# Shaping a nanobody against a DUF5615 protein

The starting design is a 119-residue nanobody, modelled with all three binding loops (CDRs) against a DUF5615 domain-containing protein from Geodermatophilaceae. Every structure and binding outcome here is computed, not measured.

Target sequence, possibly one domain of the protein: MKLLLDEMIGPRVAQELRSRGFDAIAVAERADFRAVPDDAVLDLARVDGRVVVTVNVGDFVRLHQRSLTEGRQHSGIVMVTGQAFPQNRGFIGALVTALTAAAETSSLPGPGEIVYLRSASD

Starting nanobody: QVKLQESGGGLVQPGESLTLSCAVSVRSLSILGMGWYRQAPGKQREMVASIYGESYIGYLDSVKGRFTVSRDNTKNTVKLQMNSLKPEDTAIYYCNAIIAARPGTVEYWGQGTQVTVSS

Co-folded model of the target and the binder:
């Protein structure tokens, strides 16, 4: 399971995911990665076959639509909405649990696909 | 194992050109970024030009229009074409690669190559 977390998702999420056996990288872990625009984040993820995890749903929906017209397929995008995952004190735990559950049930997106992450049912 | 092999430094006169080259040897790991940094005596190391992902390029403002970074798709080689060199460009130039490793990322550096532009 290879993930790239966008800059709005802090490094602690990546650290927790790695402790759970994910191959997770956060854009926020490096100053130079934080400087790249969102379309370059998709390219960065694609170089290593990483699924992007983002709270910036609007921008990544537009980038997904552009990828369809330009023929540059991304490696998958997980959309994390504020409605499903409020950014409260439980955000990190809820996100890590839901991503773990999605991986265990093979619900993470494949190449060129987007998925809206649902809260874990267990 | 990751190895960086730099070449192309030297002594030149102002206005002349140099090309730096760096080959990155890596097995089974993806290169997320490649580029060039420089450090002059008494100064902090600064990014000169880097490529992230396939095509995003960042340049230090003072080198824009004079320097061009490129990546050879067949060899994991990053090159820096340095035109219109000035004495202020004198520094040790370091190749850098950011590798997707388990866990996270690992940064690798070359040994550096001296570029000296005579005054």
């Amino acid at each position: 399971m290879k993930l790239l977390l966008d800059e709005m998702i802090g490094p602690r999420v990546a650290q927790e995911l790695r402790s759970r056996g994910f191959d997770a990288i956060a854009v926020a872990e490096r100053a130079d990665f934080r400087a790249v625009p969102d379309d370059a984040v998709l390219d960065l993820a694609r170089v290593d076959g990483r699924v992007v995890v983002t709270v910036n749903v609007g921008d990544f929906v537009r980038l997904h639509q552009r990828s369809l017209t330009e023929g540059r397929q991304h490696s998958g995008i997980v959309m994390v909405t504020g409605q499903a995952f409020p950014q409260n004190r439980g955000f990190i735990g809820a996100l890590v649990t839901a991503l773990t559950a999605a991986a265990e049930t093979s619900s993470l997106p494949g190449p060129g696909e987007i998925v809206y992450l649902r809260s874990a049912s267990d | 194992q990751v190895k960086l092999q730099e070449s192309g430094g030297g002594l030149v006169q102002p206005g002349e050109s140099l090309t730096l080259s760096c080959a990155v040897s890596v097995r089974s790991l993806s290169i997320l970024g490649m580029g060039w940094y420089r450090q002059a005596p008494g100064k902090q190391r600064e990014m000169v030009a880097s490529i992230y992902g396939e095509s995003y390029i960042g340049y230090l403002d003072s080198v824009k229009g004079r320097f061009t970074v490129s990546r050879d798709n067949t060899k994991n080689t990053v090159k820096l074409q340095m035109n219109s060199l000035k004495p202020e460009d004198t520094a040790i130039y370091y190749c850098n690669a950011i590798i997707a490793a388990r866990p996270g990322t690992v940064e690798y550096w070359g040994q550096g190559t001296q570029v000296t532009v005579s005054s």

Numbering runs sequentially along each chain, without an antibody scheme. In CDR1, Ser30 hydrogen-bonds to target Asp48, and Leu32 rests on target Phe33 and Leu44. CDR2 lays Tyr52 and Tyr56 across the target's surface from Asp32 to Ala40, while Glu54 meets two target arginines. CDR3 reaches target Arg18, Ile25, Arg30 and Phe33.

Each trial mutates the nanobody and is compared with the reference, the best design so far.

## Trial 1

Glu54 forms salt bridges with target Arg46 and Arg72, and Glu107 with target Arg30. Ala100 and Arg102 only graze the target. What does Glu54Leu/Ala100Val/Arg102Glu/Glu107Ile do?

Result: The set is predicted to be very harmful, leaving no reliable pose. Removing two acids that pair with target arginines is a plausible cause.

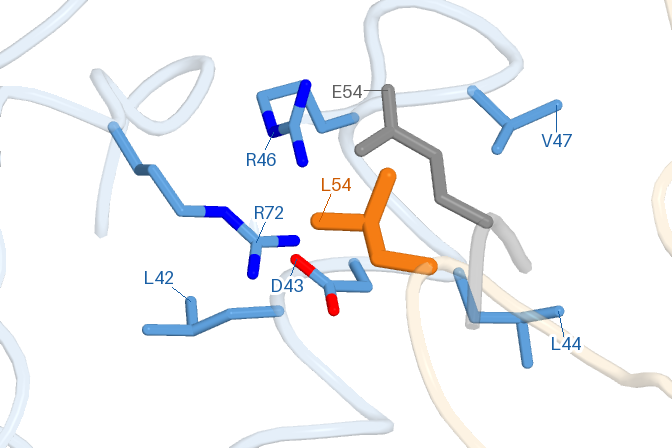
Glu54Leu overlaid on the reference pose near target Asp43, Arg46 and Arg72, with the old side chain gray, the new one orange and target residues blue. Only one of the repeated predictions is pictured each time, with dashes for its possible hydrogen bonds; only those that persist from model to model count as bonds in the text.

## Trial 2

Besides its salt bridges, Glu54 lies near the like charge of target Asp43. Ala101 brushes target Asp23. How does Glu54Asp/Ala101Glu fare?

Result: The variant is expected to be a stronger binder and becomes the reference. Asp54 keeps both salt bridges and adds a backbone hydrogen bond to target Asp43, which binder Ser55 now also bonds. Glu101 makes no lasting contact. The shorter acid may seat CDR2 better, though neither mutation is tested alone.

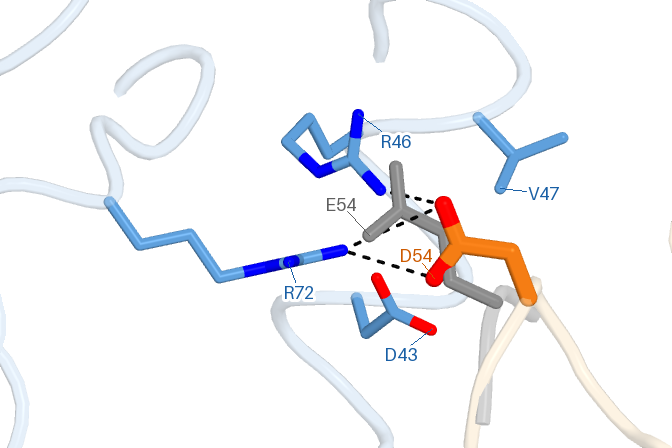
Glu54Asp beside target Asp43, Arg46 and Arg72.

## Trial 3

Ser55 hydrogen-bonds to target Asp43, Tyr56 covers target Val36, Pro37 and Ala40, and Thr105 touches target Ile25. What follows from Ser55Val/Tyr56Arg/Thr105Asn?

Result: A much weaker binder is expected, and its placement is uncertain. Valine has no hydroxyl to offer the aspartate, and arginine probably suits the nonpolar patch poorly.

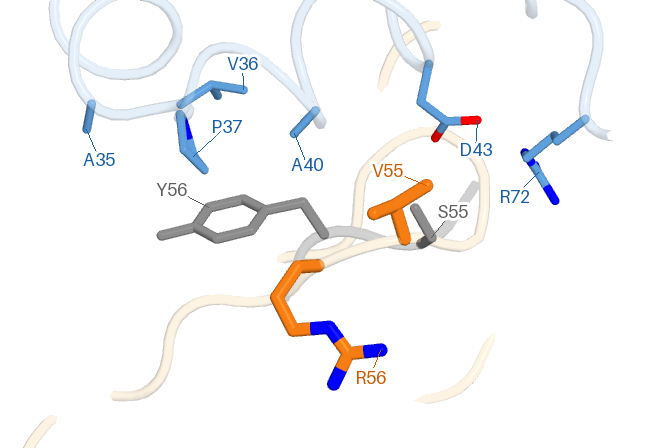
Tyr56Arg and Ser55Val overlaid on the reference pose near target Val36, Pro37, Ala40 and Asp43.

## Trial 4

Pro103 now only skims target Arg18, while Thr105 rests on target Ile25. Does Pro103Gln/Thr105Ile make a difference?

Result: The pair is predicted to be harmless but no real gain, so the reference stays. Gln103 remains peripheral, and Ile105 spreads over target Ile25, Arg30 and Phe33. Binder Arg102 loses its packing on target Asp23, which may offset the added contact.

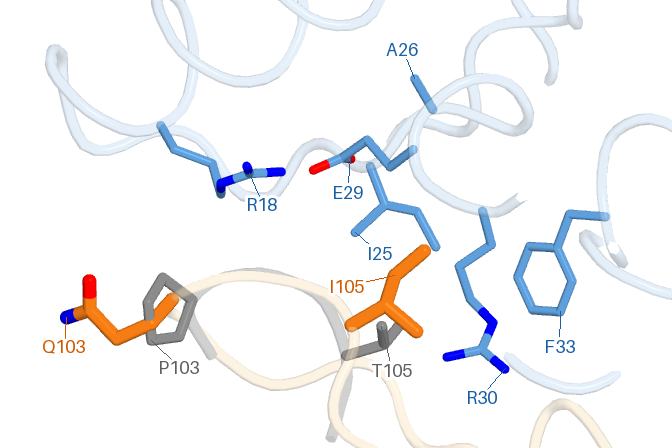
Thr105Ile and Pro103Gln with target Arg18, Ile25, Arg30 and Phe33.

## Trial 5

Gly33 has no stable contact, Ser55 bonds to target Asp43, Arg102 forms a salt bridge with target Asp23, and Thr105 touches target Ile25. What about Gly33Ser/Ser55Thr/Arg102Gly/Thr105Ile?

Result: Together they are predicted to be helpful, and all four carry forward. Thr55 keeps the hydrogen bonds to target Asp43 and also packs against it, while Ile105 lies on target Ile25 and Arg30. Ser33 and Gly102 make little contact. Binder Tyr52 gains a hydrogen bond to target Asp32, and binder Ser30 one to the backbone of target Val47. These gains seem to outweigh the lost salt bridge.

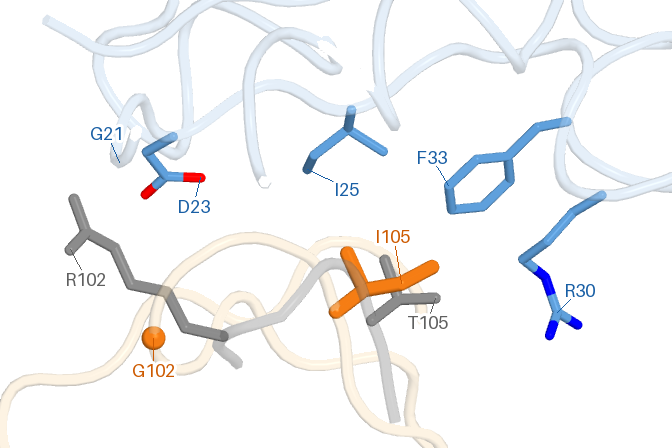
Thr105Ile and Arg102Gly near target Asp23, Ile25 and Arg30.

## Trial 6

Leu32 and Tyr52 both rest on target Phe33. Gly53 grazes target Asp43, Leu44 and Val47, and the Gly104 backbone bonds to target Asp23. How does Leu32Glu/Tyr52Met/Gly53Ile/Gly104Met compare?

Result: The prediction is severe harm, with no dependable pose. A charge against a hydrophobic surface, a lost aromatic ring and bulk in place of two glycines could each contribute.

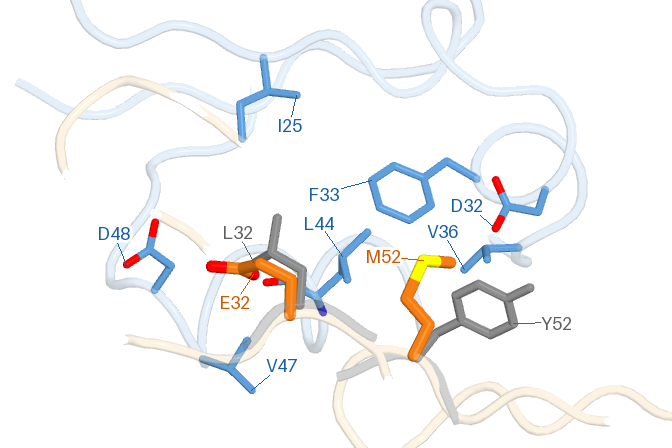
Tyr52Met and Leu32Glu overlaid on the reference pose near target Asp32, Phe33 and Leu44.

## Trial 7

Tyr52 packs against target Asp32, Phe33 and Val36 and hydrogen-bonds to that aspartate. Glu107 pairs with target Arg30. What is the effect of Tyr52Phe/Glu107Ile?

Result: This variant is expected to be a far weaker binder and cannot be placed with confidence. Both mutations remove a polar group that has a target partner. Glu107Ile also appears in trial 1, which casts suspicion on it without clearing Tyr52Phe.

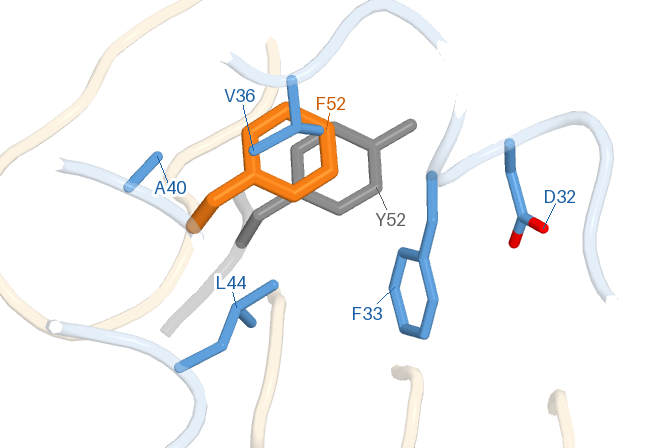
Tyr52Phe with target Asp32, Phe33 and Val36.

## Trial 8

Leu32 touches target Phe33 and Leu44, and Tyr56 the patch around target Pro37. Ile98 lies on target Arg30 and Phe33, and Ile105 on target Ile25 and Arg30. Where does Leu32Ile/Tyr56Trp/Ile98Tyr/Ile105Pro lead?

Result: It is predicted to be strongly harmful. Ile32, Trp56 and Tyr98 keep the old partners, while Pro105 trades target Arg30 for Arg18. Backbone hydrogen bonds to target Asp43 and Val47 disappear, hinting that the new shapes unsettle the loops.

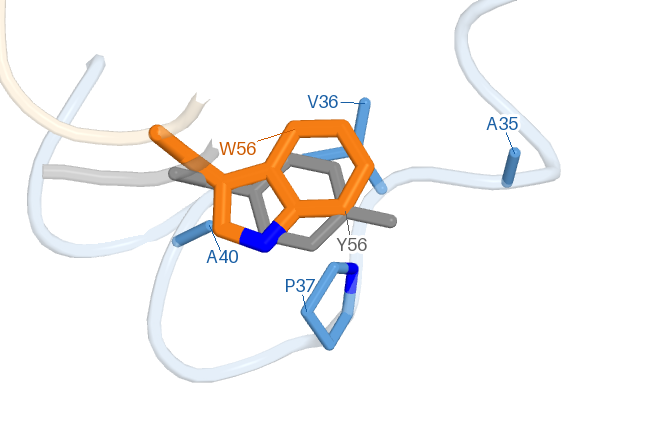
Tyr56Trp against target Val36, Pro37 and Ala40.

## Trial 9

Leu32 sits on target Phe33 and Leu44, Gly104 bonds to target Asp23, and Ile105 covers target Ile25 and Arg30. What comes of Leu32Phe/Gly104Ile/Ile105Tyr?

Result: The expectation is a much weaker binder. Phe32 and Tyr105 reach more target residues, but the pose shifts. Ile104 loses the bond to target Asp23, and binder Tyr52 its bond to target Asp32. The extra bulk may push the nanobody out of position.

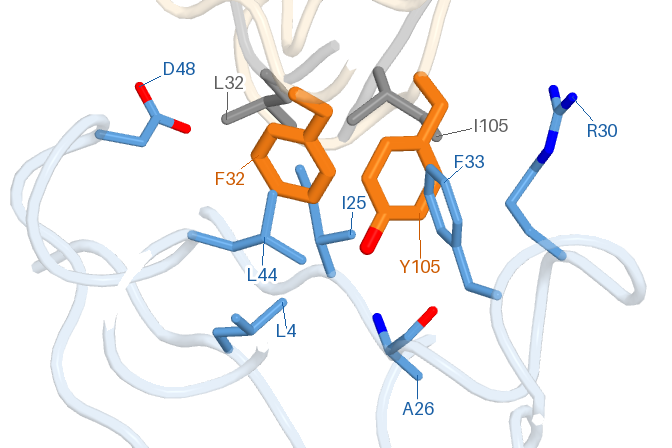
Ile105Tyr and Leu32Phe among target Ile25, Arg30, Phe33 and Leu44.

## Trial 10

Ile31 and Gly102 lightly touch target Val47 and Asp23, respectively. Tyr56 covers the patch around target Pro37, and Ala100 meets target Asp48. How does Ile31Leu/Tyr56Pro/Ala100Gly/Gly102Glu perform?

Result: No trustworthy pose emerges, and the set is predicted to be very harmful. Proline removes the aromatic ring and constrains the backbone, while Glu102 might repel target Asp23.

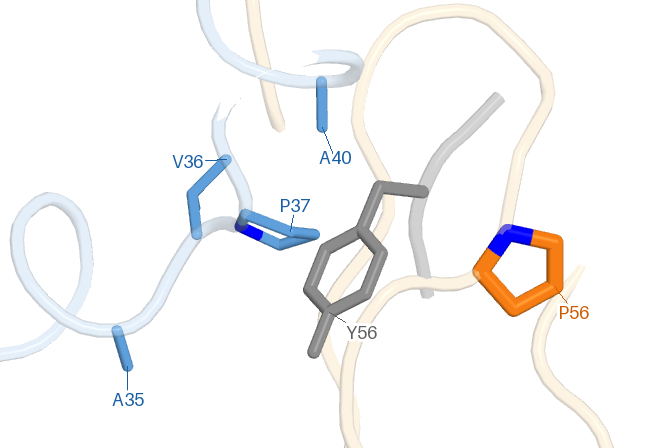
Tyr56Pro overlaid on the reference pose near target Val36, Pro37 and Ala40.

## Trial 11

Ser30 hydrogen-bonds to target Asp48 and the backbone of target Val47. Ser33 just reaches target Phe33. Does Ser30Thr/Ser33Ala matter?

Result: These mutations are predicted to be harmless, without displacing the reference. Thr30 keeps the bond to target Asp48 and packs on target Val47 instead of bonding to it. Ala33 stays marginal. The exchanges appear roughly even.

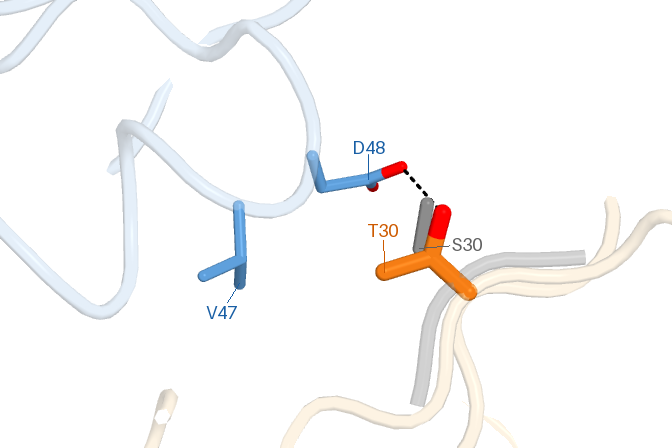
Ser30Thr beside target Val47 and Asp48.

## Trial 12

Ser28 and Gly58 have no consistent target contact, and Gly53 grazes target Asp43, Leu44 and Val47. What happens with Ser28Gly/Gly53Ala/Gly58Val?

Result: A stronger binder is expected, and it becomes the reference. Ala53 packs against all three target residues, and binder Ile105 reaches target Phe33. Binder Asp54 loses both its backbone bond to target Asp43 and the charge repulsion there, while binder Ser30 loses its bond to target Asp48. The added methyl plausibly fills a small gap, although Gly28 and Val58, still out of contact, could act indirectly.

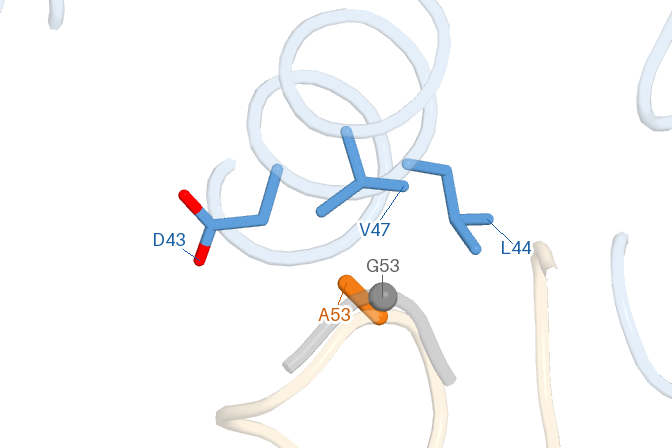
Gly53Ala against target Asp43, Leu44 and Val47.

## Trial 13

Tyr52 hydrogen-bonds to target Asp32 and packs beside it, while Asp54 pairs with target Arg46. What does Tyr52Leu/Asp54Tyr bring?

Result: The pair is predicted to be highly harmful. Leu52 lies on target Phe33, Val36 and Leu44, and Tyr54 on target Val47. That packing apparently cannot replace the hydrogen bond and salt bridge.

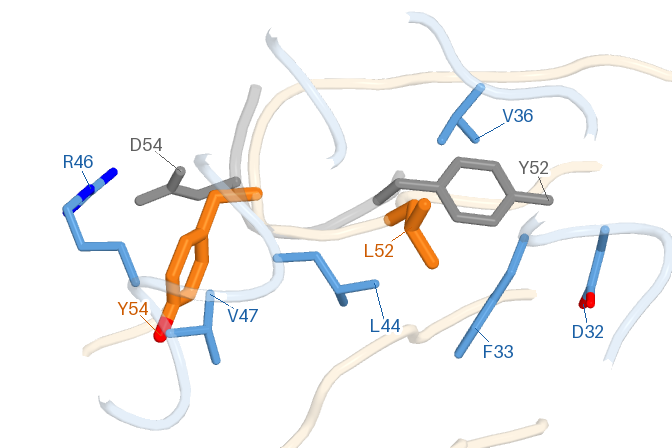
Tyr52Leu and Asp54Tyr with target Asp32, Phe33, Arg46 and Val47.

## Trial 14

Ser30 bonds to the backbone of target Val47, Ala53 nestles against target Asp43, Leu44 and Val47, and Ala100 now touches target Ile25. How does Ser30Pro/Ala53Gly/Ala100Arg turn out?

Result: It is expected to be a far weaker binder. Pro30 loses the hydrogen bond, and Gly53 most of the packing. Arg100 forms a salt bridge with target Asp23 but approaches target Arg50, whose like charge may cancel the benefit.

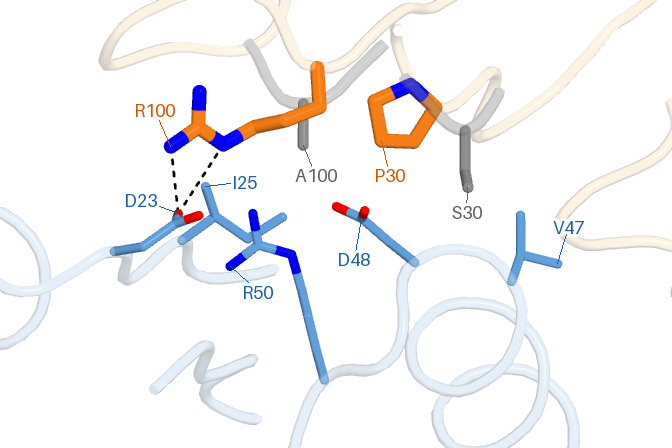
Ala100Arg and Ser30Pro near target Asp23, Val47, Asp48 and Arg50.

## Trial 15

Leu32 rests on target Phe33 and Asp48, and Ser33 brushes that phenylalanine. Tyr52 and Thr55 hydrogen-bond to target Asp32 and Asp43, respectively. What changes with Leu32Ser/Ser33Asn/Tyr52Val/Thr55Val?

Result: Major harm is predicted. Ser32 and Val55 fall out of steady contact, Val52 packs without a hydrogen bond, and the pose moves. Asn33 and binder Ser50 now bond to target Asp32, but this seemingly cannot make up for the lost anchors.

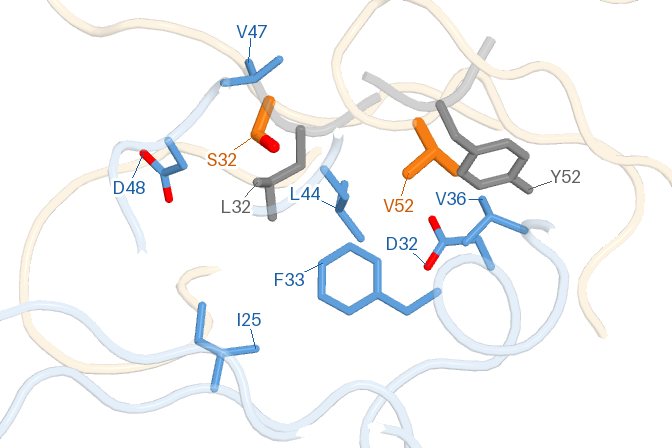
Tyr52Val and Leu32Ser around target Asp32, Phe33, Val36 and Leu44.

## Trial 16

Thr55 bonds to target Asp43, and Tyr56 covers the patch around target Pro37. Gly104 skims target Arg18 and Ile25, while Ile105 spans target Ile25, Arg30 and Phe33. How does Thr55Ser/Tyr56Ser/Gly104Gln/Ile105Glu do?

Result: A much weaker binder is expected, with its pose unresolved. Earlier references carry Ser55, so stripping hydrophobic contact from positions 56 and 105 is the likelier cause.

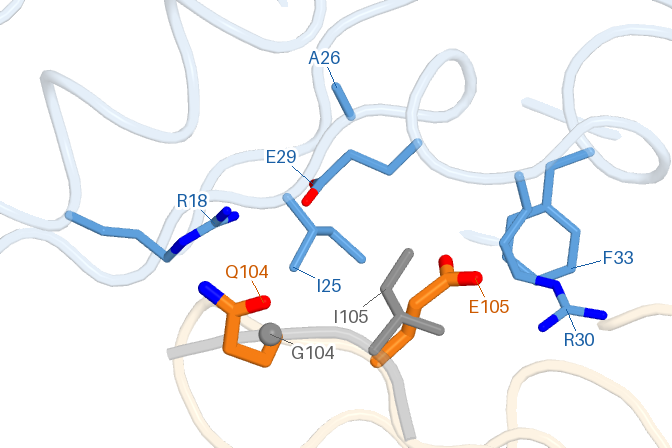
Ile105Glu and Gly104Gln overlaid on the reference pose near target Arg18, Ile25, Arg30 and Phe33.

## Trial 17

Ser30 bonds to the backbone of target Val47, Ala53 packs on target Asp43, Leu44 and Val47, and Ala100 meets target Ile25. What results from Ser30Thr/Ala53Gly/Ala100Arg?

Result: The combination is predicted to be very harmful and yields no credible pose. Thr30 is tolerated in trial 11, pointing to the two mutations shared with trial 14. Earlier references dock with Gly53, so Arg100 is the main suspect, though it is never tested alone.

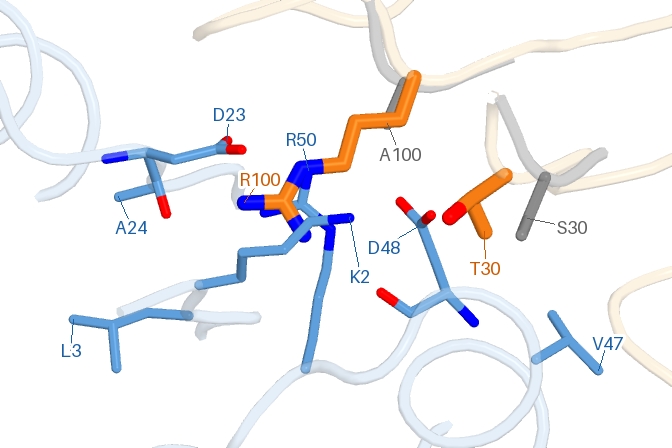
Ala100Arg and Ser30Thr overlaid on the reference pose near target Asp23, Val47, Asp48 and Arg50.

## The best design

The trial 12 design is the overall best, combining the mutations of trials 2, 5 and 12. It is expected to be a far stronger binder than the start, and its interface is modelled with confidence.

Final nanobody: QVKLQESGGGLVQPGESLTLSCAVSVRGLSILSMGWYRQAPGKQREMVASIYADTYIVYLDSVKGRFTVSRDNTKNTVKLQMNSLKPEDTAIYYCNAIIAEGPGIVEYWGQGTQVTVSS

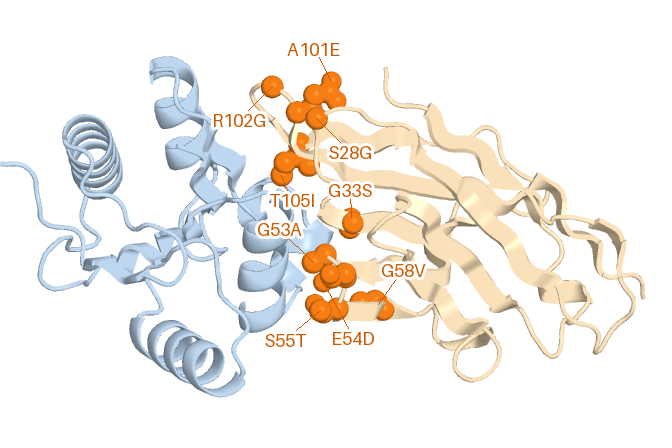
The final complex, with the target pale blue, the binder pale orange and side chains that differ from the start as orange spheres.

## What this target wants

The predictions favor moderate hydrophobic side chains around target Phe33 and Ile25, supplied by binder Leu32, Ile98 and Ile105, with a small Ala100 alongside. They also favor tyrosine at binder position 52, to pack and hydrogen-bond at target Asp32, and at 56, to cover target Val36, Pro37 and Ala40. Alanine at 53 fits against target Asp43, Leu44 and Val47.

The preferred polar anchors are acids at binder positions 54 and 107, facing target Arg46 and Arg30, and small hydroxyl side chains at 30 and 55, facing target Val47 and Asp48, and Asp43, respectively.

The predictions argue against removing these anchors, putting charges on the nonpolar patches, placing arginine at binder position 100, or adding bulk at 32 and 104 simply to touch more of the target. Because every trial combines mutations, each single-position preference remains an inference.